Engineer: A tryptophan on a loop marks this site on the target, a protein adenylyltransferase.

The target sequence is: MSRDIAQVVREKREEILRISASHGAHNGRVFGSVARGEAGPDSDVDFLVDMGPEHSPWFPGGLLMDLQDLLGCQVDILTEDALHWYIRDRVLEEAVPL

The starting nanobody is: DVQLVESGGGLVQPGGSLRLSCAASGFTDLIIRQGWFRQAPGKEREFIGAINVSDLTKYYAVSEKGRFTISRDNSKNTLYLQMNSLRPEDTAVYYCAALVFDPLTGAVTLYWGQGTLVTVSS

In silico complex, binder last:
């Protein structure tokens, strides 16, 4: 039975934000197919986060681990430091706050 | 896709040494950082340390006591963990992980190996 991953993300919003904060991330936003309303049963969930001044040297690996466990699907993390200038405007326009 | 296969685990006496290997295959050019983790029975997976692929800079968990050394042979896409002065509390399944970069978006995702068991017992 497939789940509506967009609905799962909305239902787990507070836990996603708590997990992000525990890894030194904040201002979590969704982009990609979930943000566009195009998510299907096999869709990844794409998050854009801002990094605070203190985070582990493994970041964002710990965040990825915890979010993949929580959501039961593949997760991609984009941080502001990794945001390519070429796609920046498109990603930021598309992104939806959690 | 990236696949990670750990090896080198086994039974060792206290005070002994082991070297673990993690061979990467698939789209290995997209690996930006690799790390070692371990999970003892009944415990959460614990970060040991990580290495940047581009410059081989190493990072170790605060709890690491200087007995473990991370290295990577970039020509073989193989990550290593040298473990010295082993103690019974080091008994765990050891996992290799890779952070993989998507060049189209700049996003990062995570892949795990299957793990290799290290048992330290007299």
């Amino acid at each position: 039975m497939s789940r509506d991953i967009a609905q799962v993300v909305r239902e787990k919003r507070e836990e996603i934000l708590r997990i992000s904060a525990s890894h030194g991330a904040h201002n979590g936003r969704v982009f990609g197919s979930v943000a566009r309303g195009e998510a299907g049963p096999d869709s990844d969930v794409d998050f854009l986060v801002d990094m605070g001044p203190e985070h582990s040297p493994w970041f964002p690996g710990g965040l990825l681990m915890d979010l993949q466990d929580l959501l039961g699907c593949q997760v991609d993390i984009l941080t502001e430091d990794a945001l390519h200038w070429y796609i920046r405007d498109r990603v930021l326009e598309e992104a939806v706050p959690l | 896709d990236v696949q990670l296969v750990e090896s080198g685990g086994g039974l060792v006496q206290p005070g002994g040494s082991l070297r673990l290997s993690c061979a990467a295959s698939g789209f290995t050019d997209l690996i930006i950082r690799q790390g070692w983790f371990r999970q003892a029975p009944g415990k959460e997976r614990e970060f040991i340390g990580a290495i940047n692929v581009s410059d081989l800079t190493k990072y170790y968990a605060v709890s690491e006591k200087g007995r473990f050394t991370i290295s990577r042979d970039n020509s073989k896409n193989t990550l290593y963990l040298q473990m010295n002065s082993l103690r019974p509390e080091d008994t765990a399944v050891y996992y290799c992980a890779a952070l993989v970069f998507d060049p189209l978006t700049g996003a990062v995702t995570l892949y795990w190996g299957q793990g290799t068991l290290v048992t330290v017992s007299s």

How do they meet, numbering each chain sequentially?

Analyst: All structures and outcomes here are a model's predictions, not measurements. That tryptophan, target W58, is surrounded by binder R33, F37, F47, A50, A97, L99 and L110. In CDR3, binder V108 pairs backbones with I77 on a target strand, while binder L110 rests on the target's helical L64 and M65.

Engineer: What about L99->E with G106->S, both in CDR3?

Analyst: Predicted affinity falls sharply, and no reliable pose emerges. L99 lay against target W58 and G61, while G106 only grazed the target. Burying a charge may be the problem, though the swaps aren't separated.

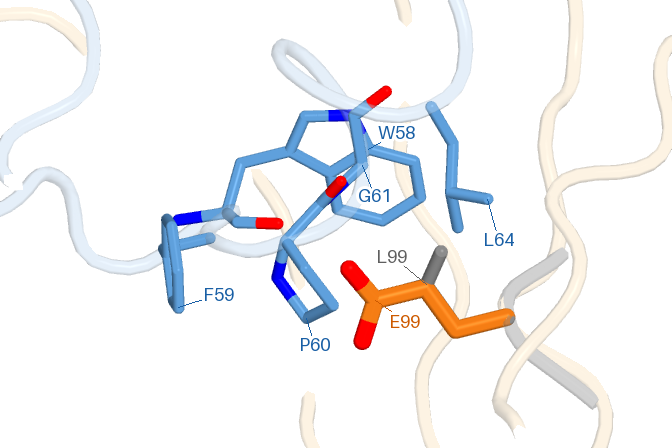
L99->E overlaid on the earlier pose, old side chain gray and new orange, with target residues including W58 and G61 blue. Here and below, any dashes link polar atoms that lie close in one sampled model; some don't hold up in repeat predictions, and the text doesn't count them.

Engineer: And G106->E with L110->K?

Analyst: This variant is far less likely to bind, by the model, which cannot place it confidently. Lysine probably suits the greasy patch of target W58, L64 and M65 poorly.

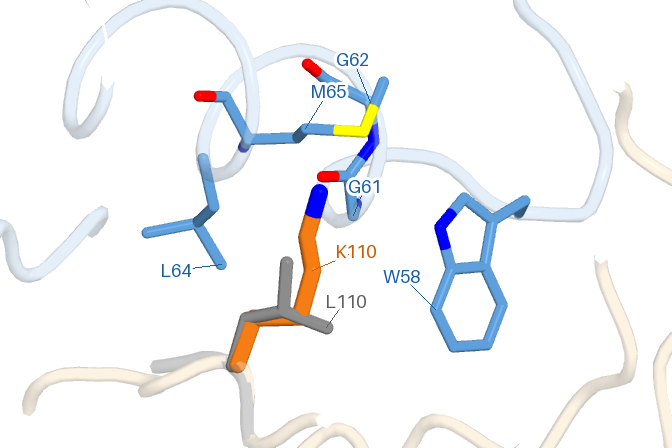
L110->K overlaid on the earlier pose, near target W58, L64 and M65.

Engineer: R33->W in CDR1, with T109->R in CDR3?

Analyst: The pair is predicted to boost binding greatly and becomes the running best. W33 gives up arginine's hydrogen bond to the target F59 backbone but covers target P57 as well as W58. R109 trades hydrogen bonds to target Q74 and V75 for salt bridges with target D44 and D76. Either ring packing or charge pairing could be responsible.

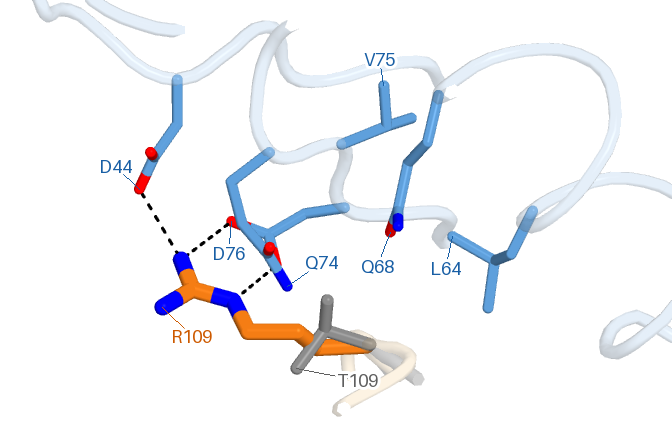
T109->R with target D44, Q74 and D76.

Engineer: From there, A50->Y in CDR2 with L99->V?

Analyst: It is expected to be a much weaker binder, with no dependable pose. Tyrosine may crowd target W58 where alanine fitted, and valine may fall short of target P60, which L99 touches in the running best.

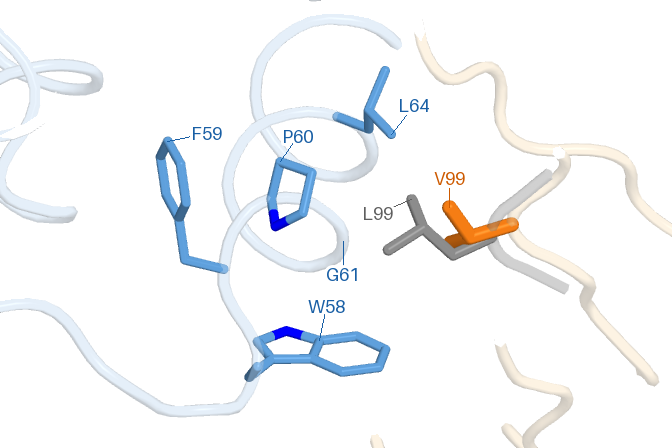
L99->V with target W58, P60 and G61.

Engineer: T105->F and A107->L, in CDR3?

Analyst: Predicted affinity drops steeply, and the placement becomes uncertain. T105 sat against target I87 and A107 against target L78, so one or both spots may lack room for these larger groups.

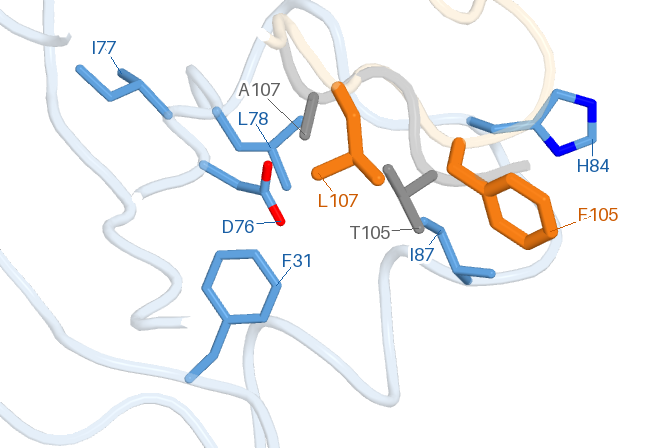
T105->F and A107->L with target L78 and I87.

Engineer: How does W33->M with L99->I fare?

Analyst: It is predicted to diminish binding. I99 meets target W58 and G61 instead of P60. M33 keeps target W58 but loses P57, and binder Y59 leaves target S56 and W58, suggesting a looser hold on that loop.

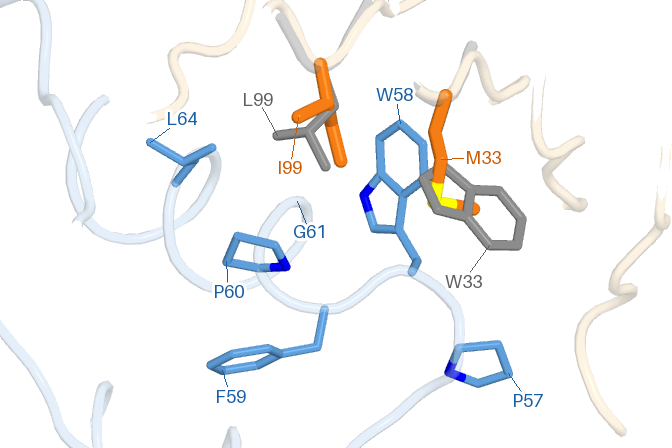
L99->I and W33->M with target P57, W58 and G61.

Engineer: W33->R with R109->S?

Analyst: By the model, this is far less likely to bind. R33 hydrogen-bonds to the target loop's backbone, but binder Y59 again loses target S56 and W58. S109 replaces the salt bridges with a hydrogen bond to target D76.

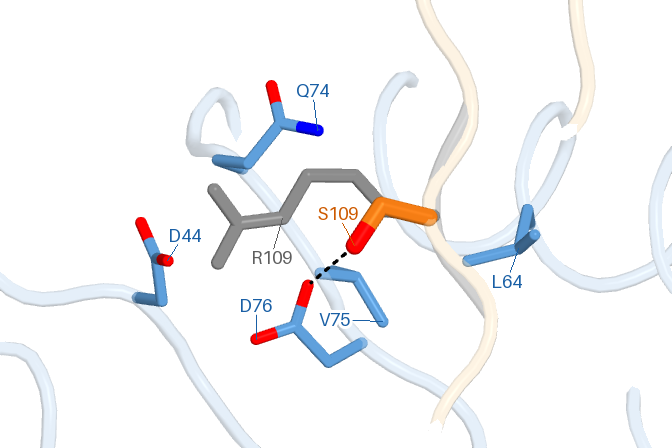
R109->S with target D44 and D76.

Engineer: What if R109->S comes with T105->S instead?

Analyst: Predicted affinity is about level, so the running best stays. S109 again bonds to target D76, and S105 only brushes the target around I87. The salt bridges seem dispensable, which points to losing W33 as the previous variant's main cost.

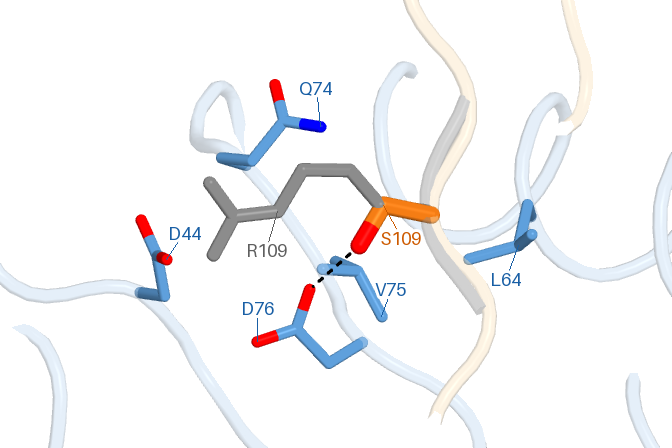
R109->S with target D44, Q74 and D76.

Engineer: W33->P and L110->F?

Analyst: A far weaker binder is expected, without a trustworthy pose. Proline removes the broad ring covering target P57 and W58, and phenylalanine may fit poorly against target L64 and M65.

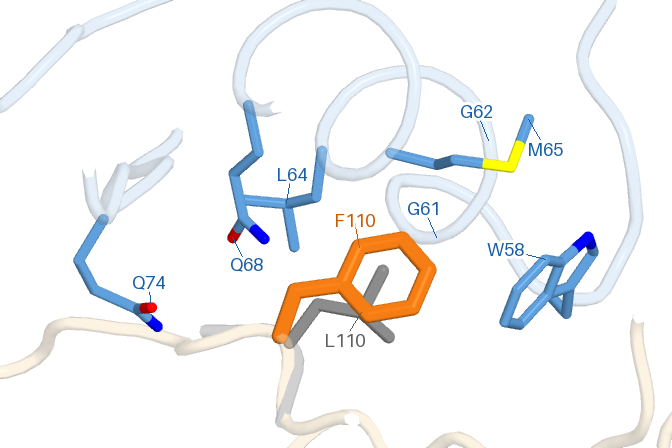
L110->F overlaid on the earlier pose, near target L64 and M65.

Engineer: V108->L with L110->E?

Analyst: Predicted affinity falls heavily, and the model settles on no clear arrangement. Glutamate would put a charge against the target's nonpolar L64 and M65, while leucine might disturb the fit V108 had at target P60.

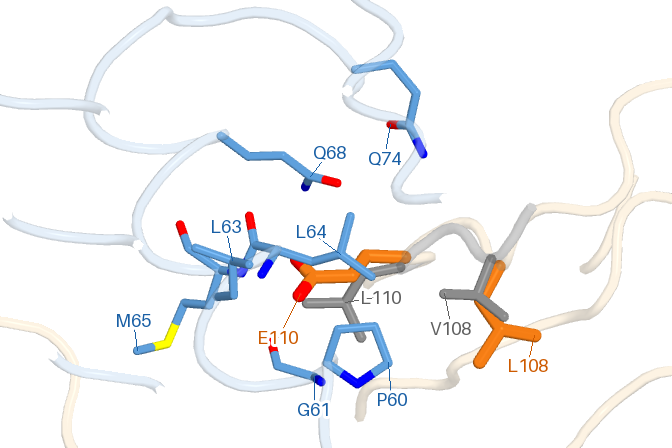
L110->E and V108->L overlaid on the earlier pose, near target P60, L64 and M65.

Engineer: A50->M with V108->I?

Analyst: That variant is less likely to bind, by the model. I108 keeps the backbone pairing and adds target L64. M50 still touches target W58, but binder W33 loses target P57 and binder Y59 loses target S56, perhaps because added bulk shifts the loop.

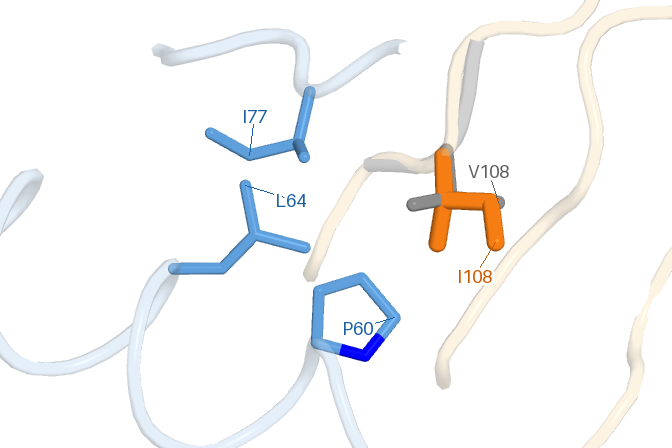
V108->I with target P60, L64 and I77.

Engineer: Y59->F in CDR2, with A107->K?

Analyst: These are predicted to diminish binding greatly, although K107 gains salt bridges with target D46 and D76. F59 loses target S56, and binder L110 loses its backbone hydrogen bond to target Q74. Those losses, or the cost of stripping water from lysine, may outweigh the charge pairing.

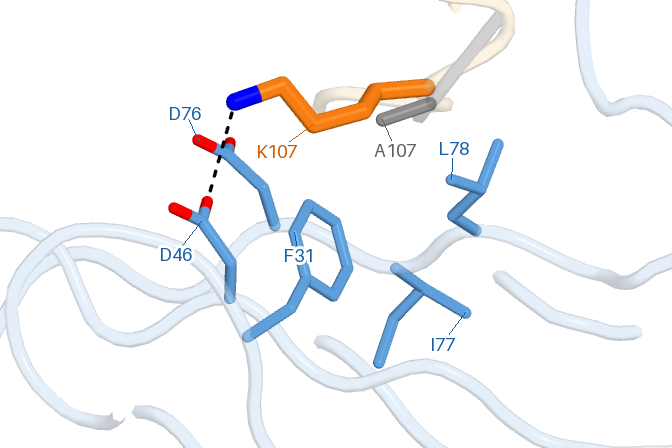
A107->K with target F31, D46, D76 and L78.

Engineer: D102->N in CDR3, with R109->S?

Analyst: Predicted affinity rises, making this the running best. S109 exchanges the salt bridges for its hydrogen bond to target D76, and binder L99 regains target W58. Since R109->S brought no gain in earlier pairings, N102 is the likelier cause. Neither D102 nor N102 holds a lasting target contact, so the contacts don't explain why.

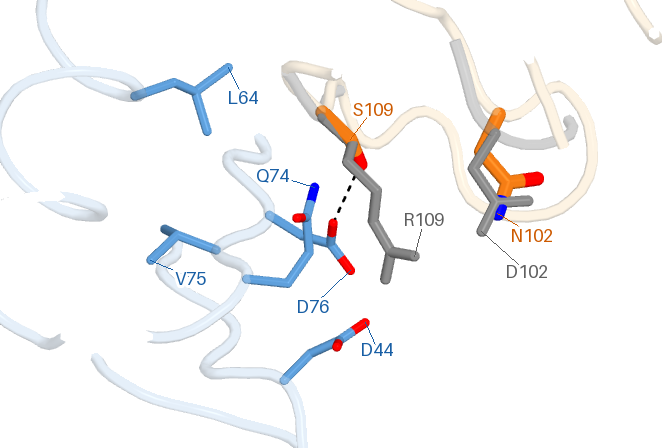
R109->S and D102->N with target D44, Q74 and D76.

Engineer: On that design, G106->N with L110->W?

Analyst: It is expected to bind much more weakly, and its pose is unresolved. G106 skimmed target I77, L78 and A82, and L110 fitted against the target helix. Either replacement may be too large.

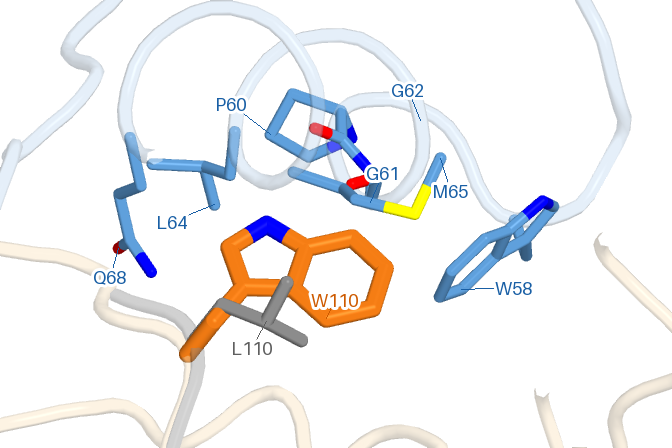
L110->W overlaid on the earlier pose, near target L64 and M65.

Engineer: F101->R in CDR3, with S109->R?

Analyst: A stronger binder is expected, and both swaps join the running best. R109 restores the salt bridges with target D44 and D76. R101 just reaches target A82, where F101 had no stable contact. Added positive charge may suit this acidic area, but neither swap is isolated.

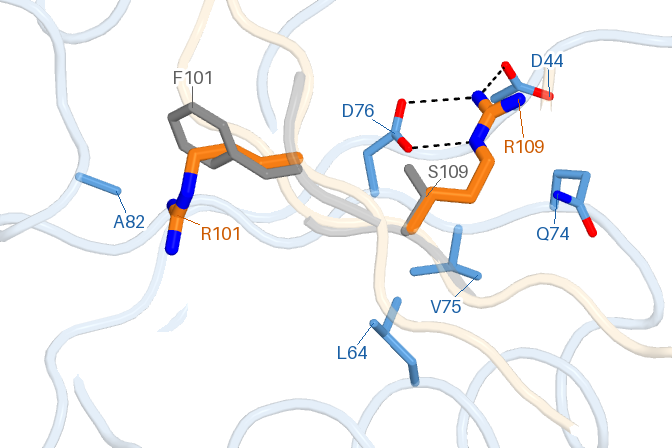
S109->R and F101->R with target D44, D76 and A82.

Engineer: R101->Y and R109->Y?

Analyst: Predicted affinity plunges, leaving no convincing pose. Tyrosine cannot form R109's salt bridges, but neither could the tolerated serine, so ring bulk near target D76, or the change at binder 101, may matter more.

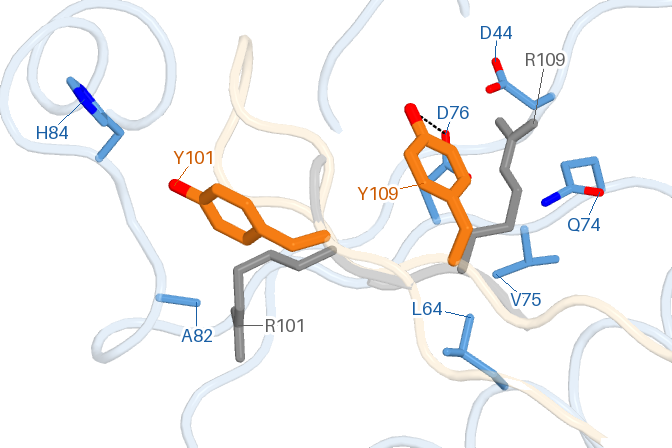
R109->Y and R101->Y with target D44, D76 and A82.

Engineer: R101->I with V108->Y?

Analyst: Predicted binding is essentially unchanged, and the running best stands. I101 makes no consistent contact, while Y108 keeps target P60 and the backbone pairing with target I77. Binder W112 gains a hydrogen bond to target Q68 as binder A107 loses target L78, possibly an even trade.

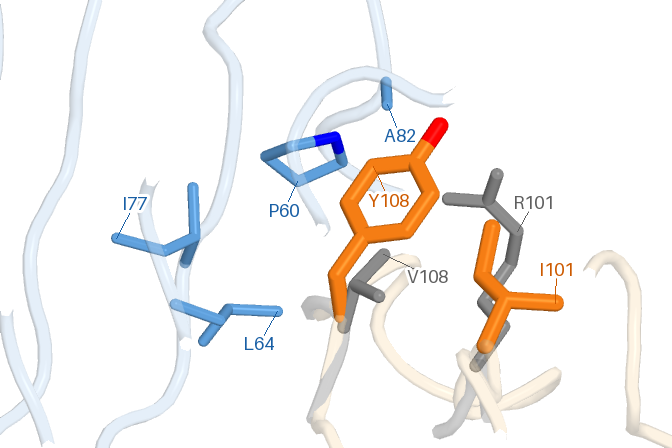
V108->Y and R101->I with target P60, I77 and A82.

Engineer: Which design ranks best overall?

Analyst: The one carrying R33->W, F101->R, D102->N and T109->R, which is expected to be a far stronger binder than the start.

Its sequence is: DVQLVESGGGLVQPGGSLRLSCAASGFTDLIIWQGWFRQAPGKEREFIGAINVSDLTKYYAVSEKGRFTISRDNSKNTLYLQMNSLRPEDTAVYYCAALVRNPLTGAVRLYWGQGTLVTVSS

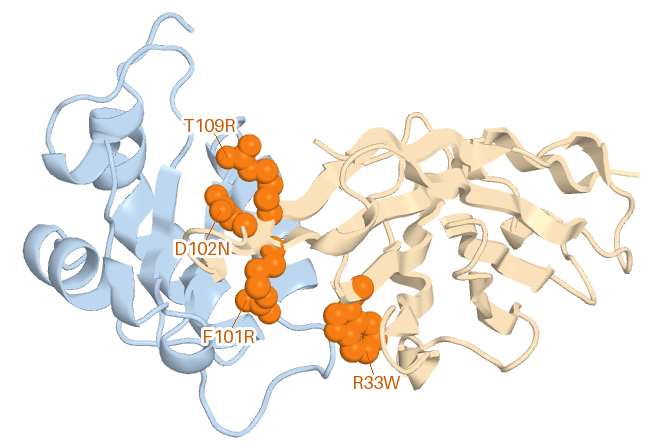
The final complex, target pale blue and binder pale orange, with side chains that differ from the start as orange spheres.

Engineer: So what does this target want from a binder?

Analyst: The predictions favor a nonpolar, largely aromatic enclosure for target W58, built from binder W33, F37, F47, Y59 and L99, with a small A50. They also favor binder L110 against target L64 and M65, with framework W112 alongside, and compact residues at binder 105 to 107.

Along the target strand, binder 108 pairs backbones with target I77 and seems to allow some side-chain variety. Binder 109 can meet target D76 with either arginine or serine. Binder R101 and N102 belong to the best design despite having little contact.

The predictions argue against charge at binder 99 or 110, large rings at 109 or 110, extra bulk at 50, and giving up W33. Because the swaps came in pairs, each of these single-position preferences is an inference.